# Changing a minibinder one side chain at a time

The target is the C-terminal part of the ATPase component of a predicted ABC-type molybdenum import system from Methanocella arvoryzae.

Target sequence: MYMEDSEMTVEDYRKILETDPDNAEVKKELADRLSDEDRLDEAIEEYRSLICLTPDDPCAHFGLGDAYYKKGMVKEAIAETLEAISLRPGWPYYHNRMGKLLEAAGDLDGAITQYTMALELKPDFGDPADSLERLTGKQGRSRR

Starting binder, 77 residues: MDIKLTPKPQERFLKSISEMKEELRKELRSGKAKDPEEIRRILTELDTSAKLIKEGRMEGALKFNDLYRVFIRIIRR

Folding the sequences together gives this model.
Amino acid sequence: MYMEDSEMTVEDYRKILETDPDNAEVKKELADRLSDEDRLDEAIEEYRSLICLTPDDPCAHFGLGDAYYKKGMVKEAIAETLEAISLRPGWPYYHNRMGKLLEAAGDLDGAITQYTMALELKPDFGDPADSLERLTGKQGRSRR
Amino acid sequence: MDIKLTPKPQERFLKSISEMKEELRKELRSGKAKDPEEIRRILTELDTSAKLIKEGRMEGALKFNDLYRVFIRIIRR
């Protein structure tokens, strides 16, 4: 992490990259910040550049998929989320996102499978539990 | 929905399947498997998943996810 403080701006990250253009960590922080600011076309461009530097980084693929998802580009988001899953199949957040994407694509059985996978991997994961309850009429995994 | 797997994800999923199969075979050979019939069934289903993945079909990747969940349960506590 270049800075421990979350007050870095897009301009700050871009200035660092002017003199250190292949800094994957800073490029990732820039892309994430652009996505958080809803500057999705810029975020996509930065995630694609990041993937060229670190093609086997599941976080870059997931971030690109998230930016596509925010733009409503479901097919592109699925493709990138599958890239992330192929690199790290045990990360529950990828399966939760895949569930949302399959739901948006009209594949409800696939969505239920992915939400169930996310809960098996992280039992206290509220988001897929809520989604699964909504889709099946059954309460998700609960301590209560 | 006609989403096809590109070659890189195909390769990664197939590698994961091969590694999972090797671990499951080790479990069978150990003589300590609690449910050897389940392991043999999972090995067969992994072959089905691999076939679909080689065809570029997303259904193969989704089947892999189901099998990965069961695999983790078998190998871990």
């Amino acid at each position: 992490m270049y800075m421990e403080d979350s007050e870095m701006t897009v301009e700050d990250y871009r200035k660092i990259l002017e003199t250190d253009p292949d800094n994957a960590e800073v490029k990732k922080e820039l892309a994430d910040r652009l996505s958080d600011e809803d500057r999705l076309d810029e975020a996509i461009e930065e995630y694609r550049s990041l993937i060229c530097l670190t093609p086997d980084d599941p976080c870059a693929h997931f971030g690109l998929g998230d930016a596509y998802y925010k733009k409503g580009m479901v097919k592109e988001a699925i493709a990138e989320t599958l890239e992330a899953i192929s690199l790290r199949p045990g990360w529950p957040y990828y399966h939760n996102r895949m569930g949302k994407l399959l739901e948006a694509a009209g594949d409800l059985d696939g969505a239920i499978t992915q939400y169930t996978m996310a809960l098996e991997l992280k039992p206290d994961f509220g988001d897929p539990a809520d989604s699964l309850e909504r889709l099946t009429g059954k309460q998700g995994r609960s301590r209560r | 929905m006609d989403i096809k797997l590109t070659p890189k994800p195909q390769e990664r999923f197939l590698k994961s399947i091969s590694e999972m199969k090797e671990e499951l075979r080790k479990e069978l050979r150990s003589g300590k498997a609690k449910d050897p019939e389940e392991i043999r069934r999972i090995l067969t289903e992994l072959d089905t998943s691999a076939k679909l993945i080689k065809e570029g079909r997303m259904e193969g990747a989704l089947k892999f996810n189901d099998l990965y969940r069961v695999f983790i349960r078998i190998i871990r506590r």

All structures and outcomes here were computed, with each effect judged from a modelled interface rather than measured in a lab.

The target's largely helical site combined hydrophobic residues, including Ile78, Leu82, Ile85 and Met117, with the acidic Asp56, Glu83 and Glu120. The binder met it with an N-terminal loop and helices 1 and 3. Each variant below made one change to the reference, meaning the best design so far, and was compared with it.

## 1. Arg12Glu

Arg12, in binder helix 1, formed salt bridges with target Asp56 and Glu83, hydrogen-bonded to Ser86 and lay against Leu87. Glutamate brought a predicted loss. No reliable bound arrangement emerged, probably because the reversed charge turned attraction to those acids into repulsion.

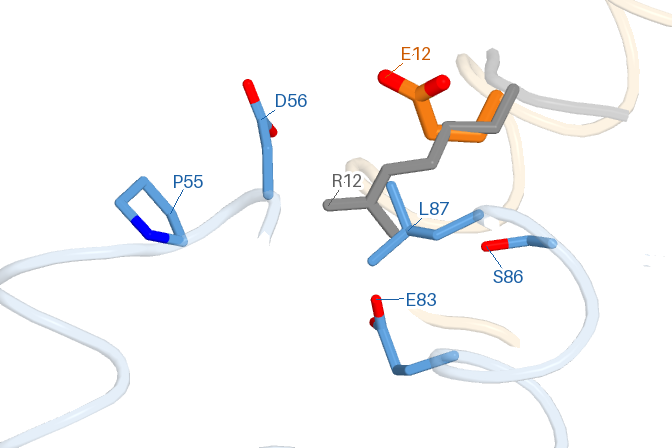
Arg12Glu, with the old side chain in gray, the new in orange, and target Pro55, Asp56, Glu83, Ser86 and Leu87 in blue. Only one of the repeated predictions is pictured each time, with dashes for its possible hydrogen bonds; the text counts only contacts that most of the models share.

## 2. Leu62Thr

Leu62, in binder helix 3, only grazed target Leu102, Asp107 and Gln114. With threonine, computed binding went down, and the binder's placement became uncertain. Such light contacts hardly explain this, but a short, polar, beta-branched residue may have supported the helix less well.

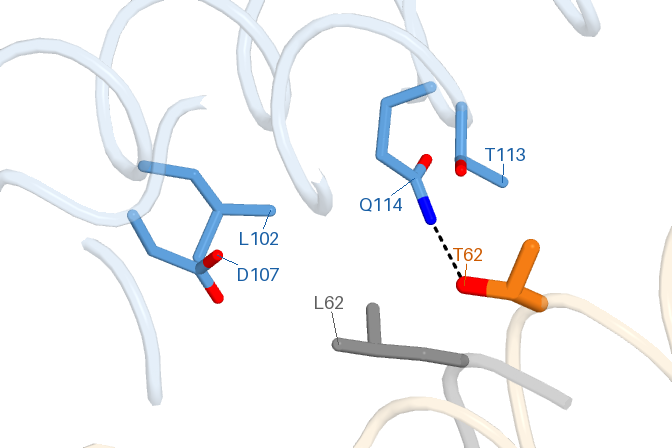
Leu62Thr beside target Leu102, Asp107, Thr113 and Gln114.

## 3. Leu62Val

The same leucine, at the fringe of the interface, was changed to nonpolar valine. The modelled interface deteriorated, again leaving no dependable placement. Polarity alone therefore seems an unlikely cause: valine and threonine are both shorter than leucine and branch next to the backbone, which helices tend to disfavor.

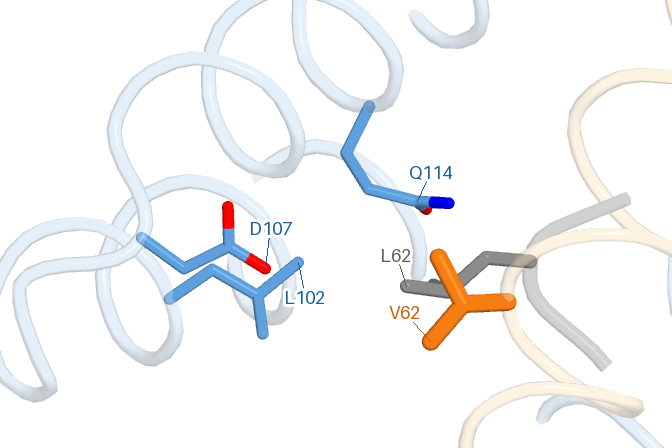
Leu62Val near target Leu102, Asp107 and Gln114.

## 4. Arg12Asp

Aspartate replaced the binder arginine that paired with target Asp56 and Glu83. The result was a predicted loss, with no trustworthy model of the contacts. Both acidic replacements had now fared alike, suggesting that this patch favors a positive partner.

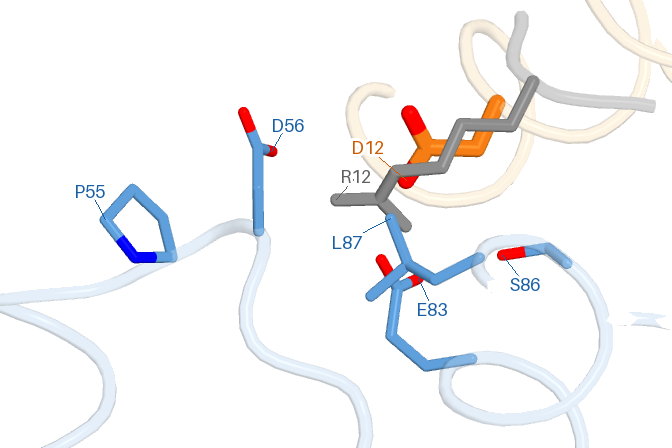
Arg12Asp among target Pro55, Asp56, Glu83, Ser86 and Leu87.

## 5. Ala61Val

Ala61, in binder helix 3, brushed target Leu82. Valine left computed binding about level and was not kept. It too only brushed Leu82. Binder Met58 gained contact with target Leu102, perhaps offsetting the packing that binder Ile3 and Asn65 lost with target Lys75 and His95, respectively.

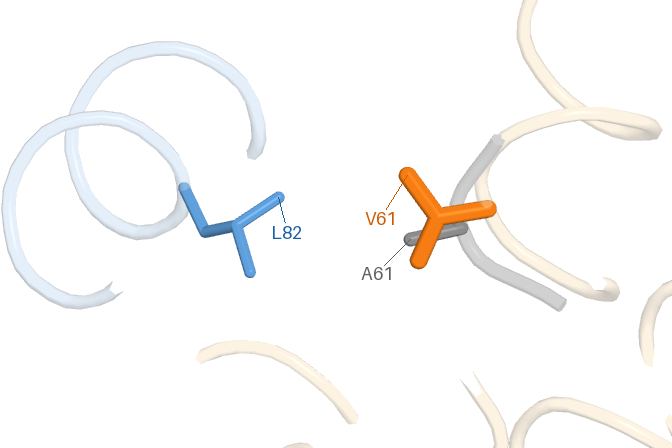
Ala61Val next to target Leu82.

## 6. Ile3Leu

Ile3, in the binder's N-terminal loop, rested on target Lys75 and Ile78. Computed binding went down with leucine, and the complex could not be modelled with confidence. These side chains are isomers, so the position of the branch probably mattered.

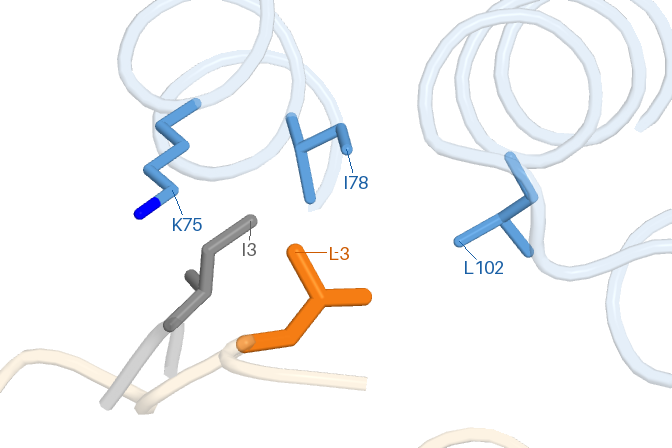
Ile3Leu with target Lys75, Ile78 and Leu102.

## 7. Pro9Ala

Pro9, early in binder helix 1, sat against target Glu83. Alanine gave a predicted gain, and this variant became the reference. The new residue made only glancing contact with target Glu83 and Ser86, so contacts do not explain the gain. Removing proline's rigid ring may have let the helix settle more favorably.

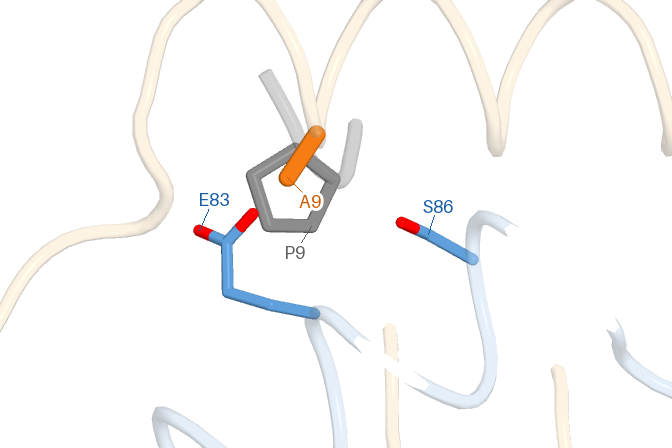
Pro9Ala beside target Glu83 and Ser86.

## 8. Ile3Val

In the new reference, binder Ile3 lay against target Lys75 and Glu76. The modelled interface improved greatly with valine, which was carried forward. Val3 nestled against target Lys75, Ile78 and Ala79, and binder Met1 also reached Ile78. Valine retains the beta branch that leucine lacks but is smaller than isoleucine, which plausibly seated the loop more snugly.

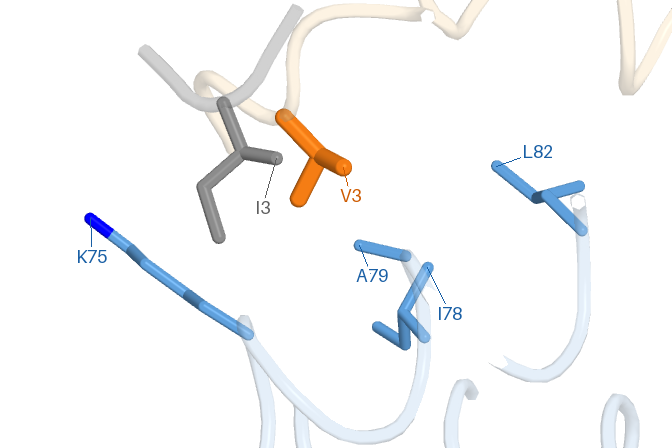
Ile3Val, with the old binder laid onto the new pose, near target Lys75, Ile78, Ala79 and Leu82.

## 9. Asn65Met

Asn65, in binder helix 3, contacted target His95 and Gln114. Computed binding went up with methionine, and the change joined the reference. Met65 kept the contact with His95 and exchanged Gln114 for Ile85. Its flexible, nonpolar chain probably suited that hydrophobic surface better than a short amide did.

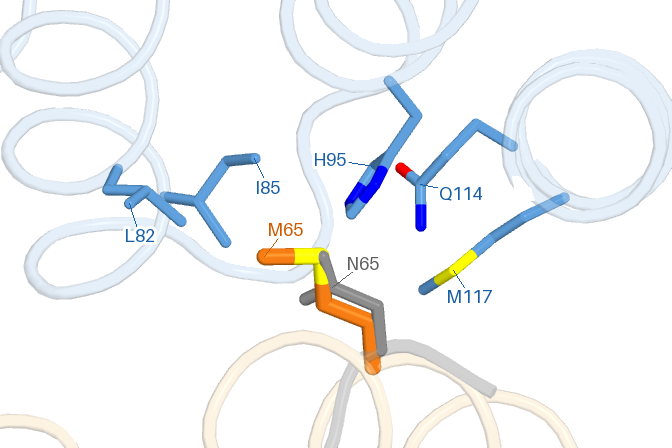
Asn65Met among target Leu82, Ile85, His95, Gln114 and Met117.

## 10. Val3Thr

Binder Val3, seated on target Lys75, Ile78 and Ala79, became the similarly shaped threonine. A predicted loss followed, so valine stayed. Thr3 held only Ile78, suggesting that a hydroxyl was a poor substitute for a methyl group in this largely nonpolar spot.

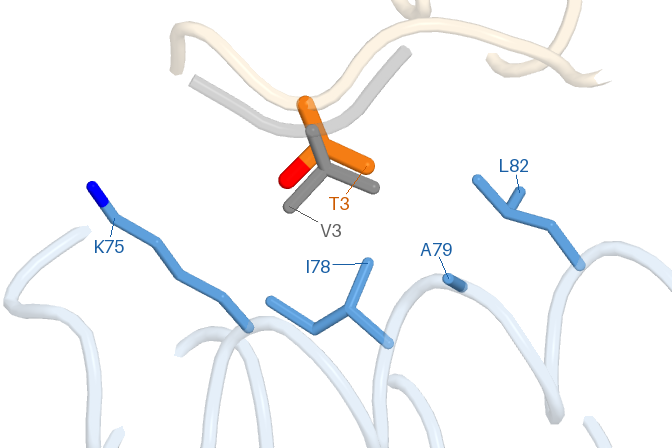
Val3Thr with target Lys75, Ile78, Ala79 and Leu82.

## 11. Lys8His

Lys8, in binder helix 1, skimmed target Asp56. Histidine made little difference to computed binding and was not adopted. It skimmed target Glu83 instead, as might be expected of a peripheral position where neither residue engaged firmly.

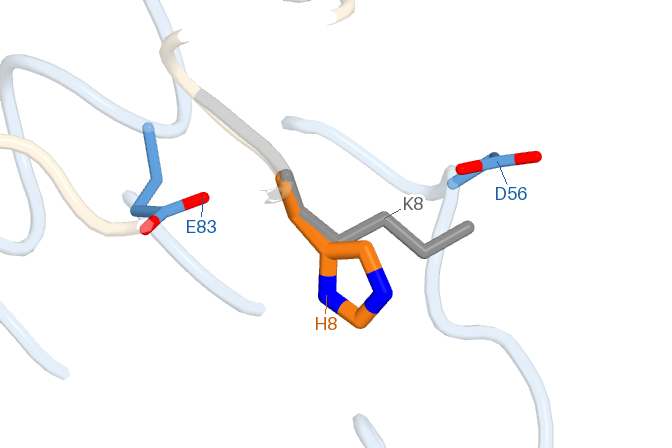
Lys8His near target Asp56 and Glu83.

## 12. Met65Leu

Binder Met65 lay across target Ile85 and His95. With leucine the modelled interface deteriorated sharply, so methionine remained. Leu65 kept Ile85 but traded His95 for Gln114. Elsewhere, binder Val3 lost its packing with target Ile78, while target Leu82 lost binder Leu5 and gained Phe13 and Ala61. The shorter, branched side chain may have shifted the binder and unsettled its loop.

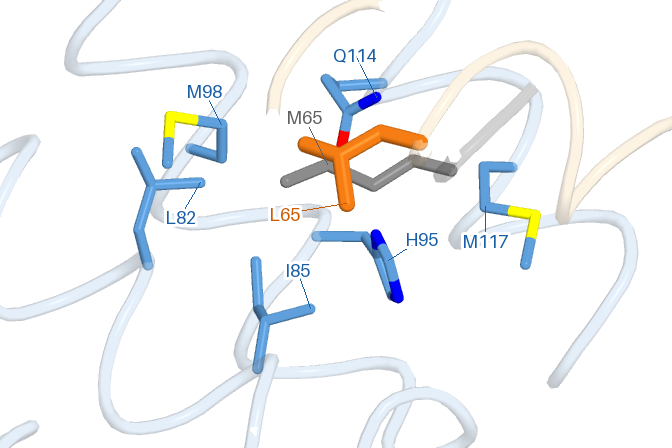
Met65Leu among target Leu82, Ile85, His95, Met98, Gln114 and Met117.

## 13. Ala61Leu

Binder Ala61 still made only faint contact with target Leu82. Leucine produced a large predicted loss and was discarded. It did press against Leu82, and binder Leu62 met target Gly110, but binder Val3 lost its hold on target Lys75. Since valine had been tolerated earlier, the bulkier leucine may have exceeded the available room.

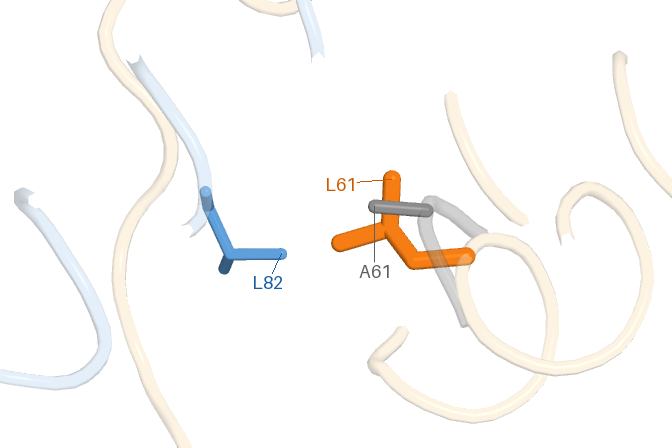
Ala61Leu next to target Leu82.

## 14. Phe13Tyr

Phe13, in binder helix 1, covered target Ile85 and Ser86. Computed binding held roughly steady with tyrosine, and the reference stood. Tyr13 preserved that packing and hydrogen-bonded to the backbone of target Leu82 and Ser86, while binder Met58 slipped off Leu82. That loss, or the cost of stripping water from the hydroxyl, may have cancelled any benefit.

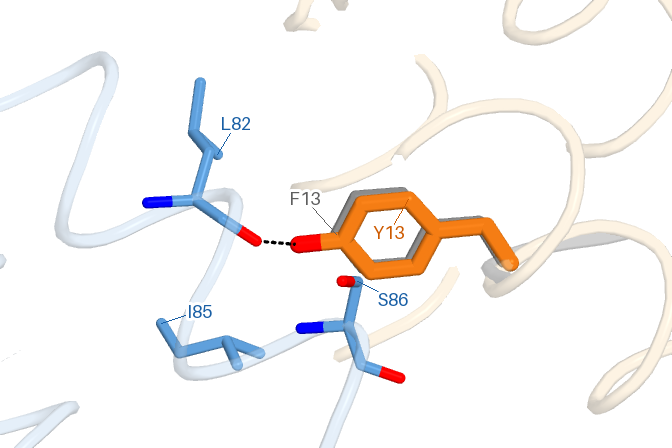
Phe13Tyr beside target Leu82, Ile85 and Ser86.

## 15. Arg69Asp

Arg69, in binder helix 3, leaned on target Met117 and formed a salt bridge with Glu120. The predicted effect of aspartate was about neutral, and arginine was retained. Asp69 still touched Met117 but placed a like charge near Glu120. The contacts do not explain this tolerance, though water may screen the charges here.

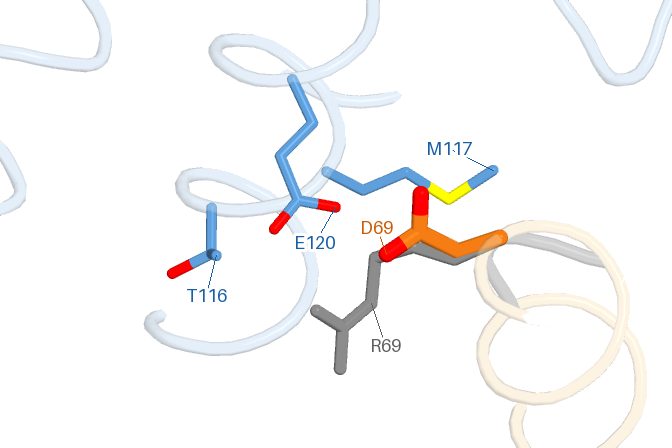
Arg69Asp near target Thr116, Met117 and Glu120.

## 16. Phe13Arg

Arginine replaced the binder's Phe13 ring over target Ile85 and Ser86. Computed binding went down steeply, and the change was dropped. The binder had no convincing position on the target. Given that tyrosine was tolerated, this surface likely suits an aromatic ring much better than a flexible, charged chain.

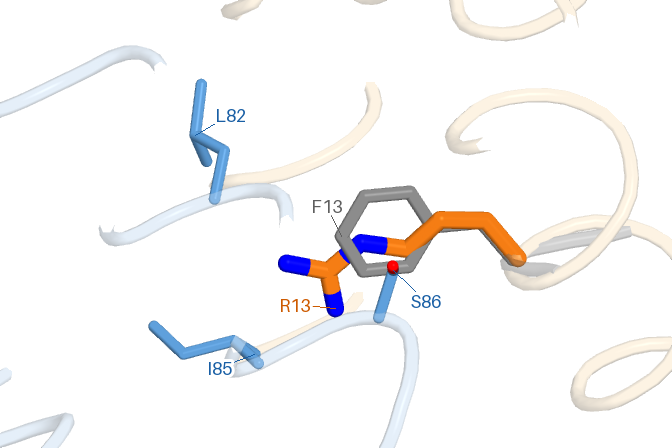
Phe13Arg, with the variant laid onto the earlier design's pose, beside target Leu82, Ile85 and Ser86.

## 17. Asp66Glu

Asp66, in binder helix 3, just reached target Thr113. Glutamate left computed binding essentially unchanged and was not taken up. The longer side chain made fuller contact with Thr113, which apparently added little.

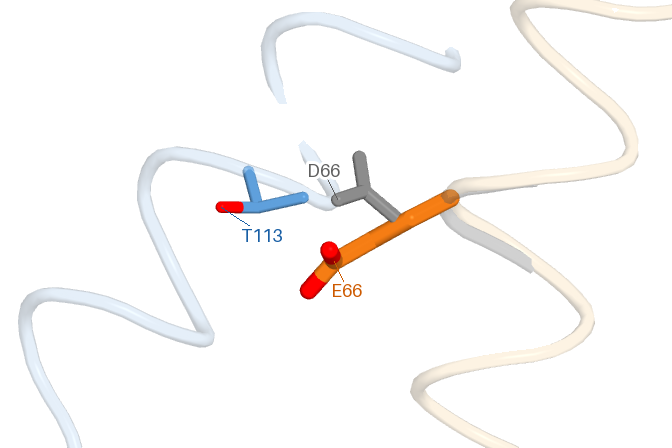
Asp66Glu next to target Thr113.

## The resulting design

The best design was Ile3Val/Pro9Ala/Asn65Met, a large predicted gain over the start, with a confidently modelled interface.

Its sequence: MDVKLTPKAQERFLKSISEMKEELRKELRSGKAKDPEEIRRILTELDTSAKLIKEGRMEGALKFMDLYRVFIRIIRR

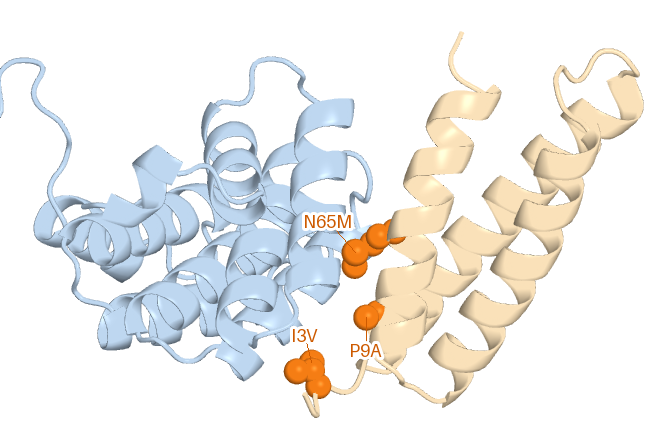
The whole complex, with the target in pale blue, the binder in pale orange and the Ile3Val/Pro9Ala/Asn65Met side chains as orange spheres.

## What this target wants from a binder

In the binder's loop, the predictions favored a compact, nonpolar, beta-branched Val3 against target Lys75, Ile78 and Ala79. In helix 1, they favored alanine over proline at position 9, a positive Arg12 facing target Asp56 and Glu83, and an aromatic residue 13 over target Ile85 and Ser86. In helix 3, they favored a small residue 61, leucine at 62 and a flexible Met65 spanning target Ile85 and His95.

Binder Met1, Leu5, Met58, Phe64 and Tyr68 supplied further packing, and Thr6 hydrogen-bonded to target Glu83, though none of these was varied. Binder positions 8, 66 and 69 each tolerated the one alternative tried.

The predictions argued against leucine or threonine at binder position 3, acids at 12, arginine at 13, leucine at 61 or 65, and short beta-branched residues at 62. Along the target's hydrophobic surface, they favored a matching shape over added bulk.